Student: Which surface does this 67-residue minibinder cover on its target, a phage protein from Enterococcus?

Target: MKFLRVSKYDYKFRDENGKYIRNEWTSYSDIGKKFEGKIFTLDDYKLVELKYINTVLEIAESLDINRFLLTQFEKSRDIDTLIEDNEFLKNMYNNLNKNKQIQLNNIPLVMKLLLREFIWGKLTHEQLVIHFGYDYYLYIGVNKENIENVEQIIKRHDLFYEEKSTSPY

Starting binder: MSERLKFEEAIKAAQQRFFAKHGFALYPTTDELRQEKIGGRYYVTYEGESDPYVEELVRLIEEELNK

Tutor: Its first helix lies across the target's W120 and Y134 and their polar neighbours. The following loop runs from target K19 and Y20 toward P168 and Y169. All structures and outcomes here are computed, with no experimental confirmation.

Student: Should the first step, F7→M + F24→L + E32→D, be avoided?

Tutor: Yes, predicted binding drops sharply. Binder F7 rested against target Y134 and F24 against target K19, while E32 had no steady partner. The variant cannot be placed reliably. Losing aromatic packing may matter, but no single change can be blamed.

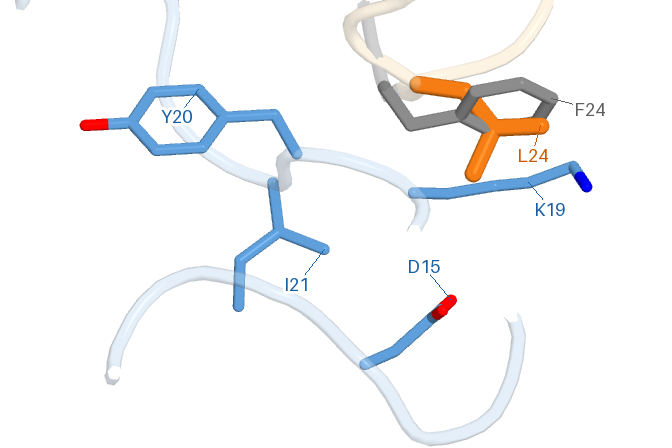
F24→L overlaid on the earlier pose, with the old side chain gray, the new orange, and target K19, Y20 and I21 blue. Only one of the repeated predictions is pictured each time, with dashes for its possible hydrogen bonds; the text goes by what most predictions agree on, which may be fewer bonds.

Student: Does L5→W + K12→Y + P28→Y compromise recognition?

Tutor: Yes, predicted recognition suffers badly. Binder L5 lay against target S76, R77 and E117, K12 formed a salt bridge with target D30, and P28 touched target R5. No dependable binding arrangement emerges, perhaps because three bulky rings are hard to accommodate.

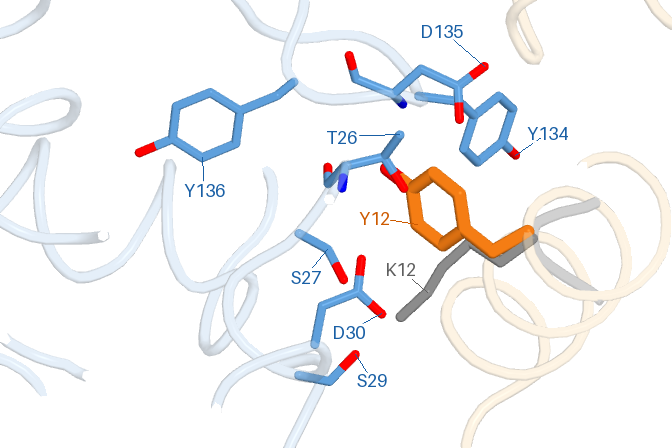
K12→Y overlaid on the earlier pose, near target S27, S29 and D30.

Student: Does E8→Q + K12→H + A25→R improve complementarity?

Tutor: Yes, modelled binding improves, and this becomes the baseline. Binder Q8 removes a negative charge beside target E117 and fits against E117, W120 and Y134. Binder H12 hydrogen-bonds to target D30 in place of the salt bridge. Binder R25 keeps the backbone bond to target Y20 and adds hydrogen bonds to N23 and the E24 backbone. Less repulsion and extra bonding could both contribute.

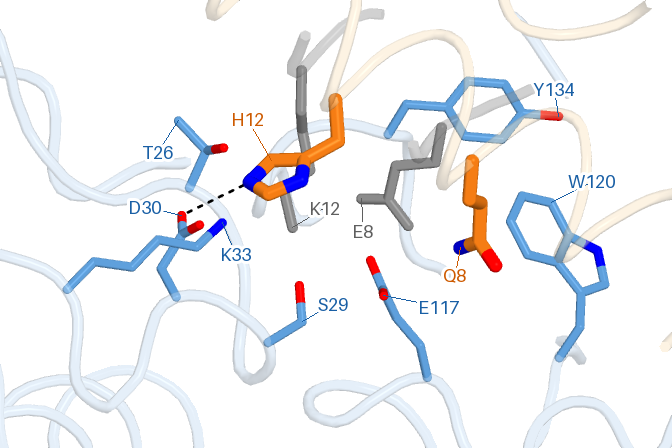
K12→H and E8→Q with target D30, E117, W120 and Y134.

Student: Imagine the baseline with R25→P + P28→N + D31→E. How would its affinity compare?

Tutor: It is predicted to be much lower. Proline has neither a backbone NH nor arginine's reach, and binder position 25 loses its bonds to target Y20, N23 and E24. Hydrogen bonds from N28 to target Y137 and from E31 to target Y139 apparently cannot compensate.

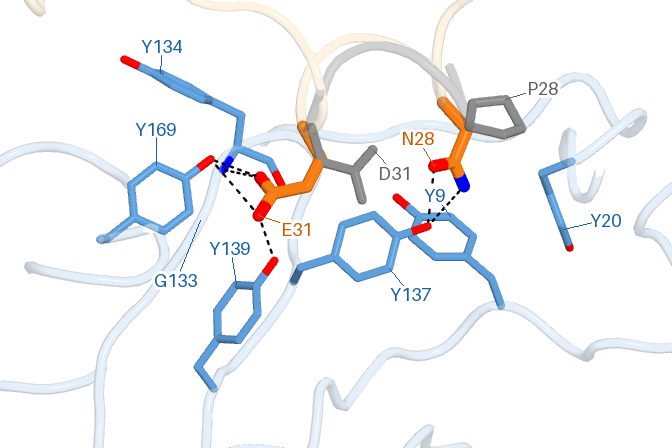
D31→E and P28→N near target Y137 and Y139, with the old binder overlaid on the new pose.

Student: Is the binder improved by Y53→R?

Tutor: It appears not; predicted binding is about the same, so Y53 stays. Packing against target K19 gives way to a hydrogen bond with the target's N17 backbone, plausibly an even trade.

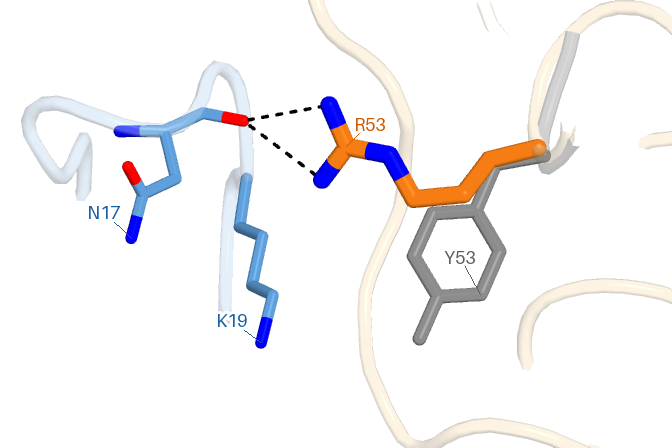
Y53→R with target N17 and K19.

Student: Should F7→L be avoided?

Tutor: Yes, computed binding falls steeply. Binder F7 leaned on target Y134, and with leucine the binder finds no convincing placement. Leucine is also hydrophobic, so the ring's size and flat face probably matter.

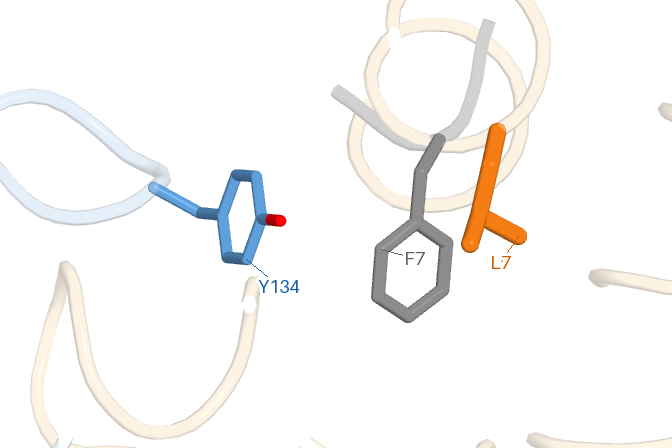
F7→L overlaid on the earlier pose, beside target Y134.

Student: Does F24→T compromise recognition?

Tutor: Yes, severely, in the prediction. In the baseline, F24 spans target K19 and I21, whereas threonine reaches only K19. A small polar side chain seems unable to cover this nonpolar patch.

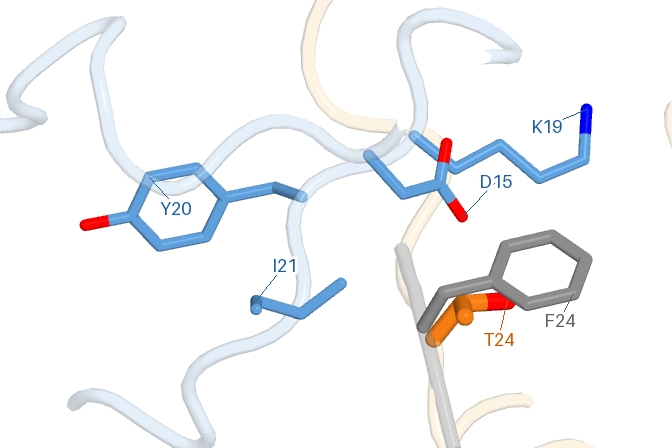
F24→T with target K19, Y20 and I21.

Student: Does R4→L + Q8→L + F24→Y improve the fit?

Tutor: No, predicted binding is far worse. Binder L4 loses the salt bridge to target E74, and L8 loses contact with target E117. Binder Y24 keeps phenylalanine's partners, but F7 comes away from target Y134. This step alone cannot separate the causes.

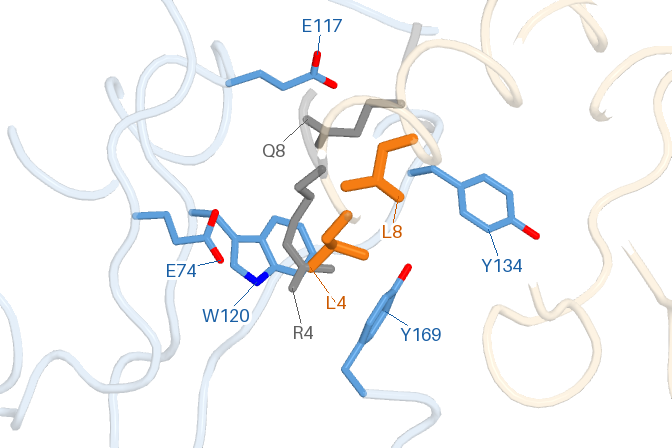
Q8→L and R4→L with target E74, E117, W120 and Y134.

Student: Suppose R4→L is the only change. How does affinity compare?

Tutor: Expected affinity is comparable, and R4 stays. Leucine gives up the salt bridge but nestles against target E74, S76 and W120. The bridge looks dispensable, which points to the other changes, or their combination with this one, for the previous loss.

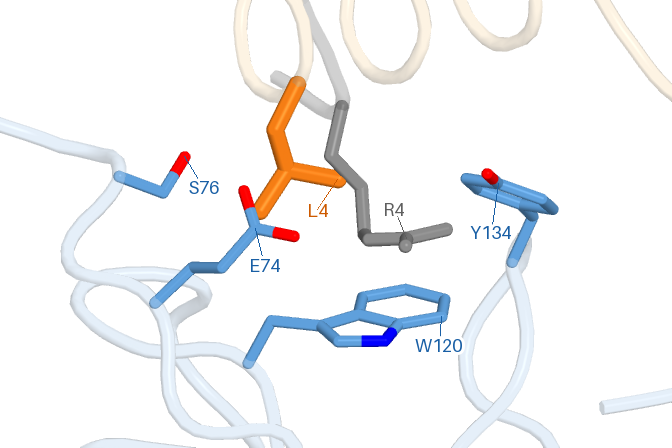
R4→L with target E74, S76 and W120.

Student: Is the binder improved by Y27→V?

Tutor: Apparently not; modelled binding hardly moves, and Y27 is kept. Tyrosine contacts target Y20 and Y137, with a backbone hydrogen bond to R5. Valine sits against target R14 and Y20, while binder T30 gains a backbone bond to target Y169. These shifts may offset the missing ring.

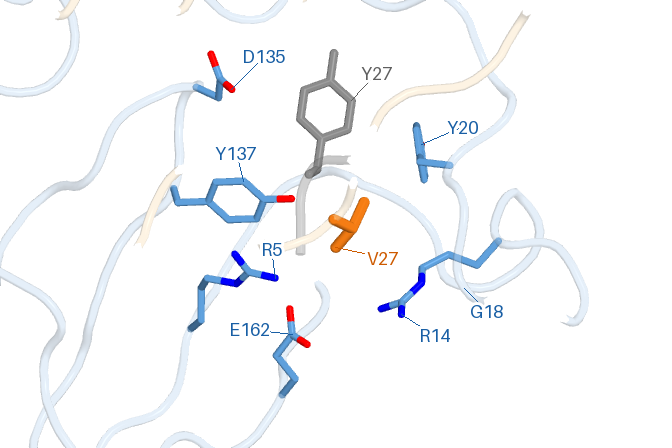
Y27→V with target R5, R14, Y20 and Y137.

Student: Should G23→L + F24→E + R34→F be avoided?

Tutor: Yes, predicted binding is far poorer. Binder G23 only grazed target I21, as R34 did target P168, and the variant has no trustworthy docked structure. Putting a charge where F24 covered target I21 is a plausible cause, though losing glycine's flexibility could also hurt.

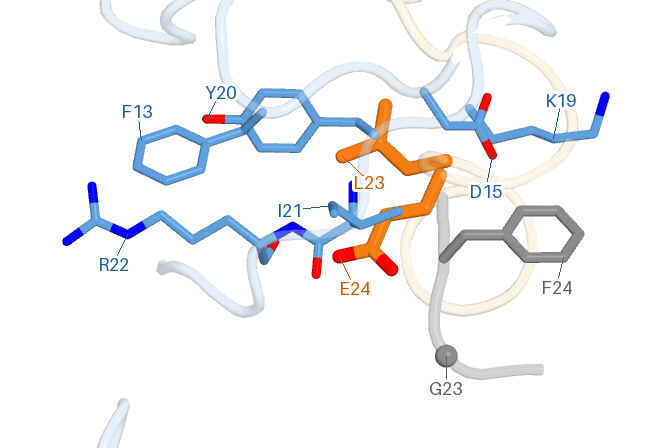
F24→E and G23→L overlaid on the earlier pose, near target K19, I21 and R22.

Student: Does Q15→H + P28→A + D31→W compromise recognition?

Tutor: Yes, computed recognition weakens. Binder H15 still hydrogen-bonds to target D135, and A28 gains a backbone bond to target G18. However, D31's packing against target Y139, P168 and Y169 disappears, and tryptophan merely brushes K164 and T166. That loss may outweigh the gains.

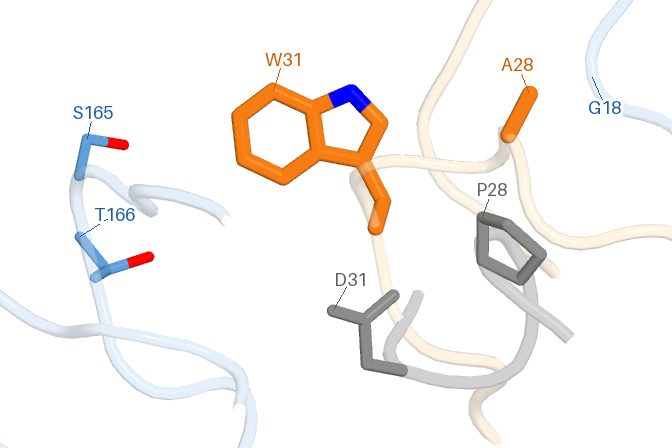
D31→W and P28→A near target G18, S165 and T166, with the old binder overlaid on the new pose.

Student: Does T30→R improve complementarity?

Tutor: No, predicted binding worsens. Threonine made light contact with target R5, Y134, D135 and Y169. Arginine brings a positive charge close to target K164, so repulsion is a likely reason.

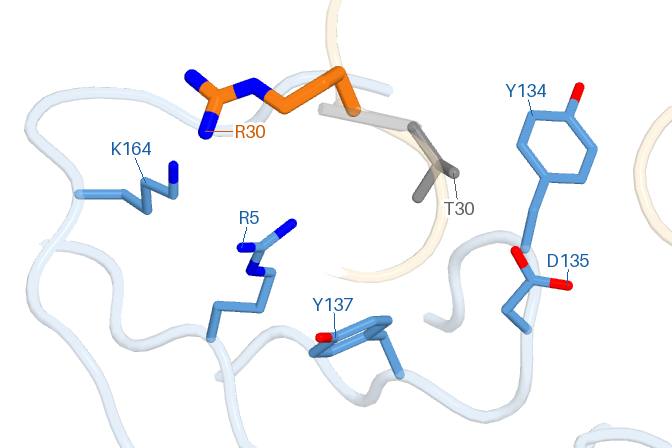
T30→R with target R5, D135 and K164.

Student: Picture the baseline with just R25→V. What happens to affinity?

Tutor: It is expected to be much lower. The backbone bond to target Y20 survives, but valine cannot make arginine's bonds to N23 and E24. Binder Q15 also loses its bond to target D135. This suggests that arginine's long polar side chain helps seat the surrounding interface.

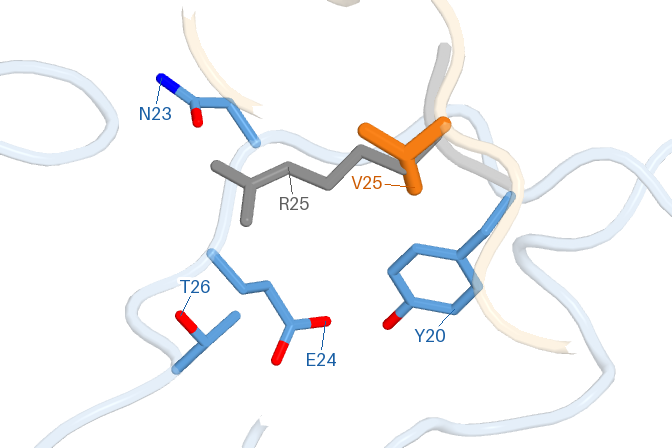
R25→V with target Y20, N23 and E24.

Student: Is the binder improved by R4→F + P28→M + Y53→N?

Tutor: It appears not; predicted binding is far weaker. Binder F4 keeps target W120 but loses the E74 salt bridge, M28 skims target R5 as proline did, and N53 nearly loses target K19. Positions 4 and 53 each tolerated another substitution, so these contacts don't readily explain so large a drop.

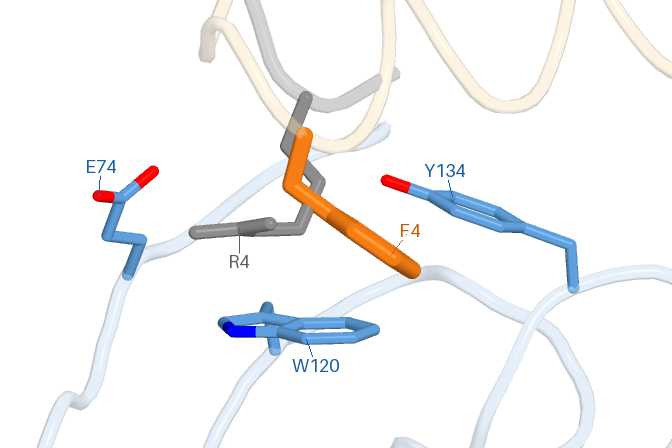
R4→F with target E74, W120 and Y134.

Student: Should L5→Q be avoided?

Tutor: No, it boosts predicted binding and joins the baseline. Leucine lay against target S76 and R77; Q5 keeps the R77 contact and makes a backbone hydrogen bond to S76. Binder R4 gains packing with target E74 and S76, although E9 loses its salt bridge to target R77. Glutamine may let the helix settle better on this polar edge.

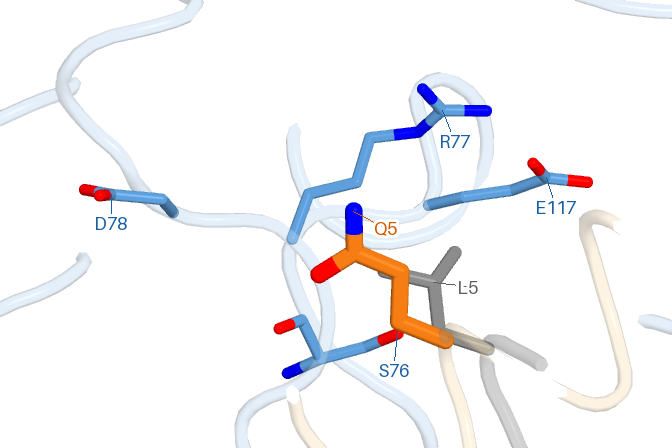
L5→Q with target S76, R77 and D78.

Student: Does F19→L compromise recognition?

Tutor: Yes, modelled recognition deteriorates greatly. Binder F19 stretched across target I21, R22 and N23, and the leucine variant has no reliable position on the target. The broad ring is probably needed to cover that stretch.

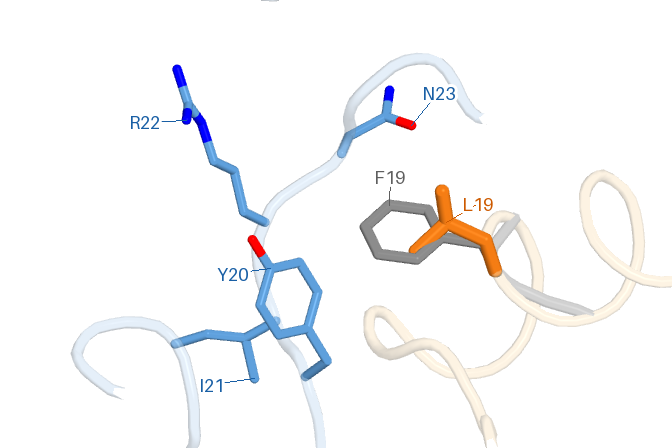
F19→L overlaid on the earlier pose, near target I21, R22 and N23.

Student: Does T29→W improve the fit?

Tutor: Yes, predicted binding improves, and the change is kept. Threonine touched only target Y139. Tryptophan also reaches target R5, E163, K164 and S165, and hydrogen-bonds to the S167 backbone. Its large ring, which carries an NH donor, seems to fill space that threonine left open.

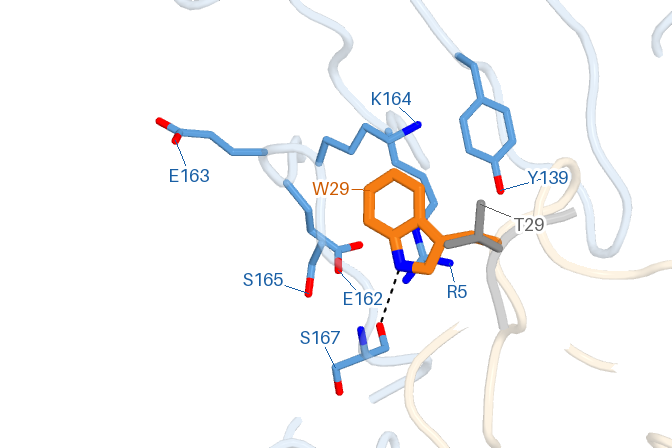
T29→W with target R5, Y139, E163, K164, S165 and S167.

Student: Which design comes out best overall?

Tutor: The one carrying L5→Q + E8→Q + K12→H + A25→R + T29→W. It is predicted to bind far better than the start, with a confidently modelled interface.

Final binder: MSERQKFQEAIHAAQQRFFAKHGFRLYPWTDELRQEKIGGRYYVTYEGESDPYVEELVRLIEEELNK

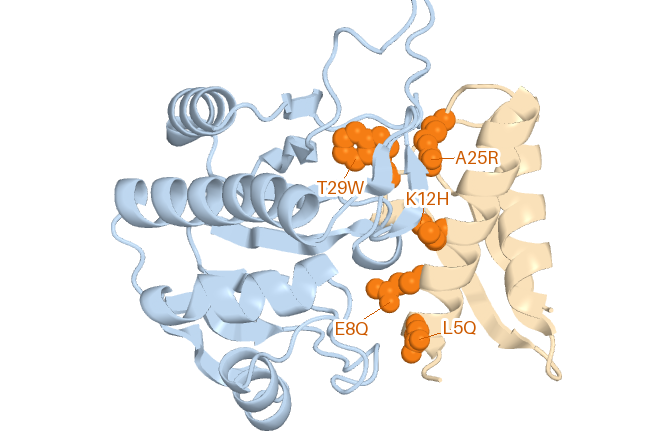
The final complex, with the target pale blue, the binder pale orange and the changed side chains as orange spheres.

Student: So what does this target want from a binder?

Tutor: The predictions favor aromatic rings at four binder positions: F7 on target Y134, F19 across target I21 to N23, F24 over target K19 and I21, and W29 by target Y139 and E163 to S165. They also favor arginine at binder position 25, where both backbone and side chain can hydrogen-bond.

Along the helix, they favor polar residues: Q5 by target S76 and R77, Q8 by target E117, and H12 by target D30, though the last two appear only as part of a joint gain. Binder positions 4, 27 and 53 each tolerate a quite different side chain.

They argue against shrinking the three phenylalanines, even to leucine at 7 or 19, against a short nonpolar residue at 25, and against a positive charge at 30, beside the target's K164.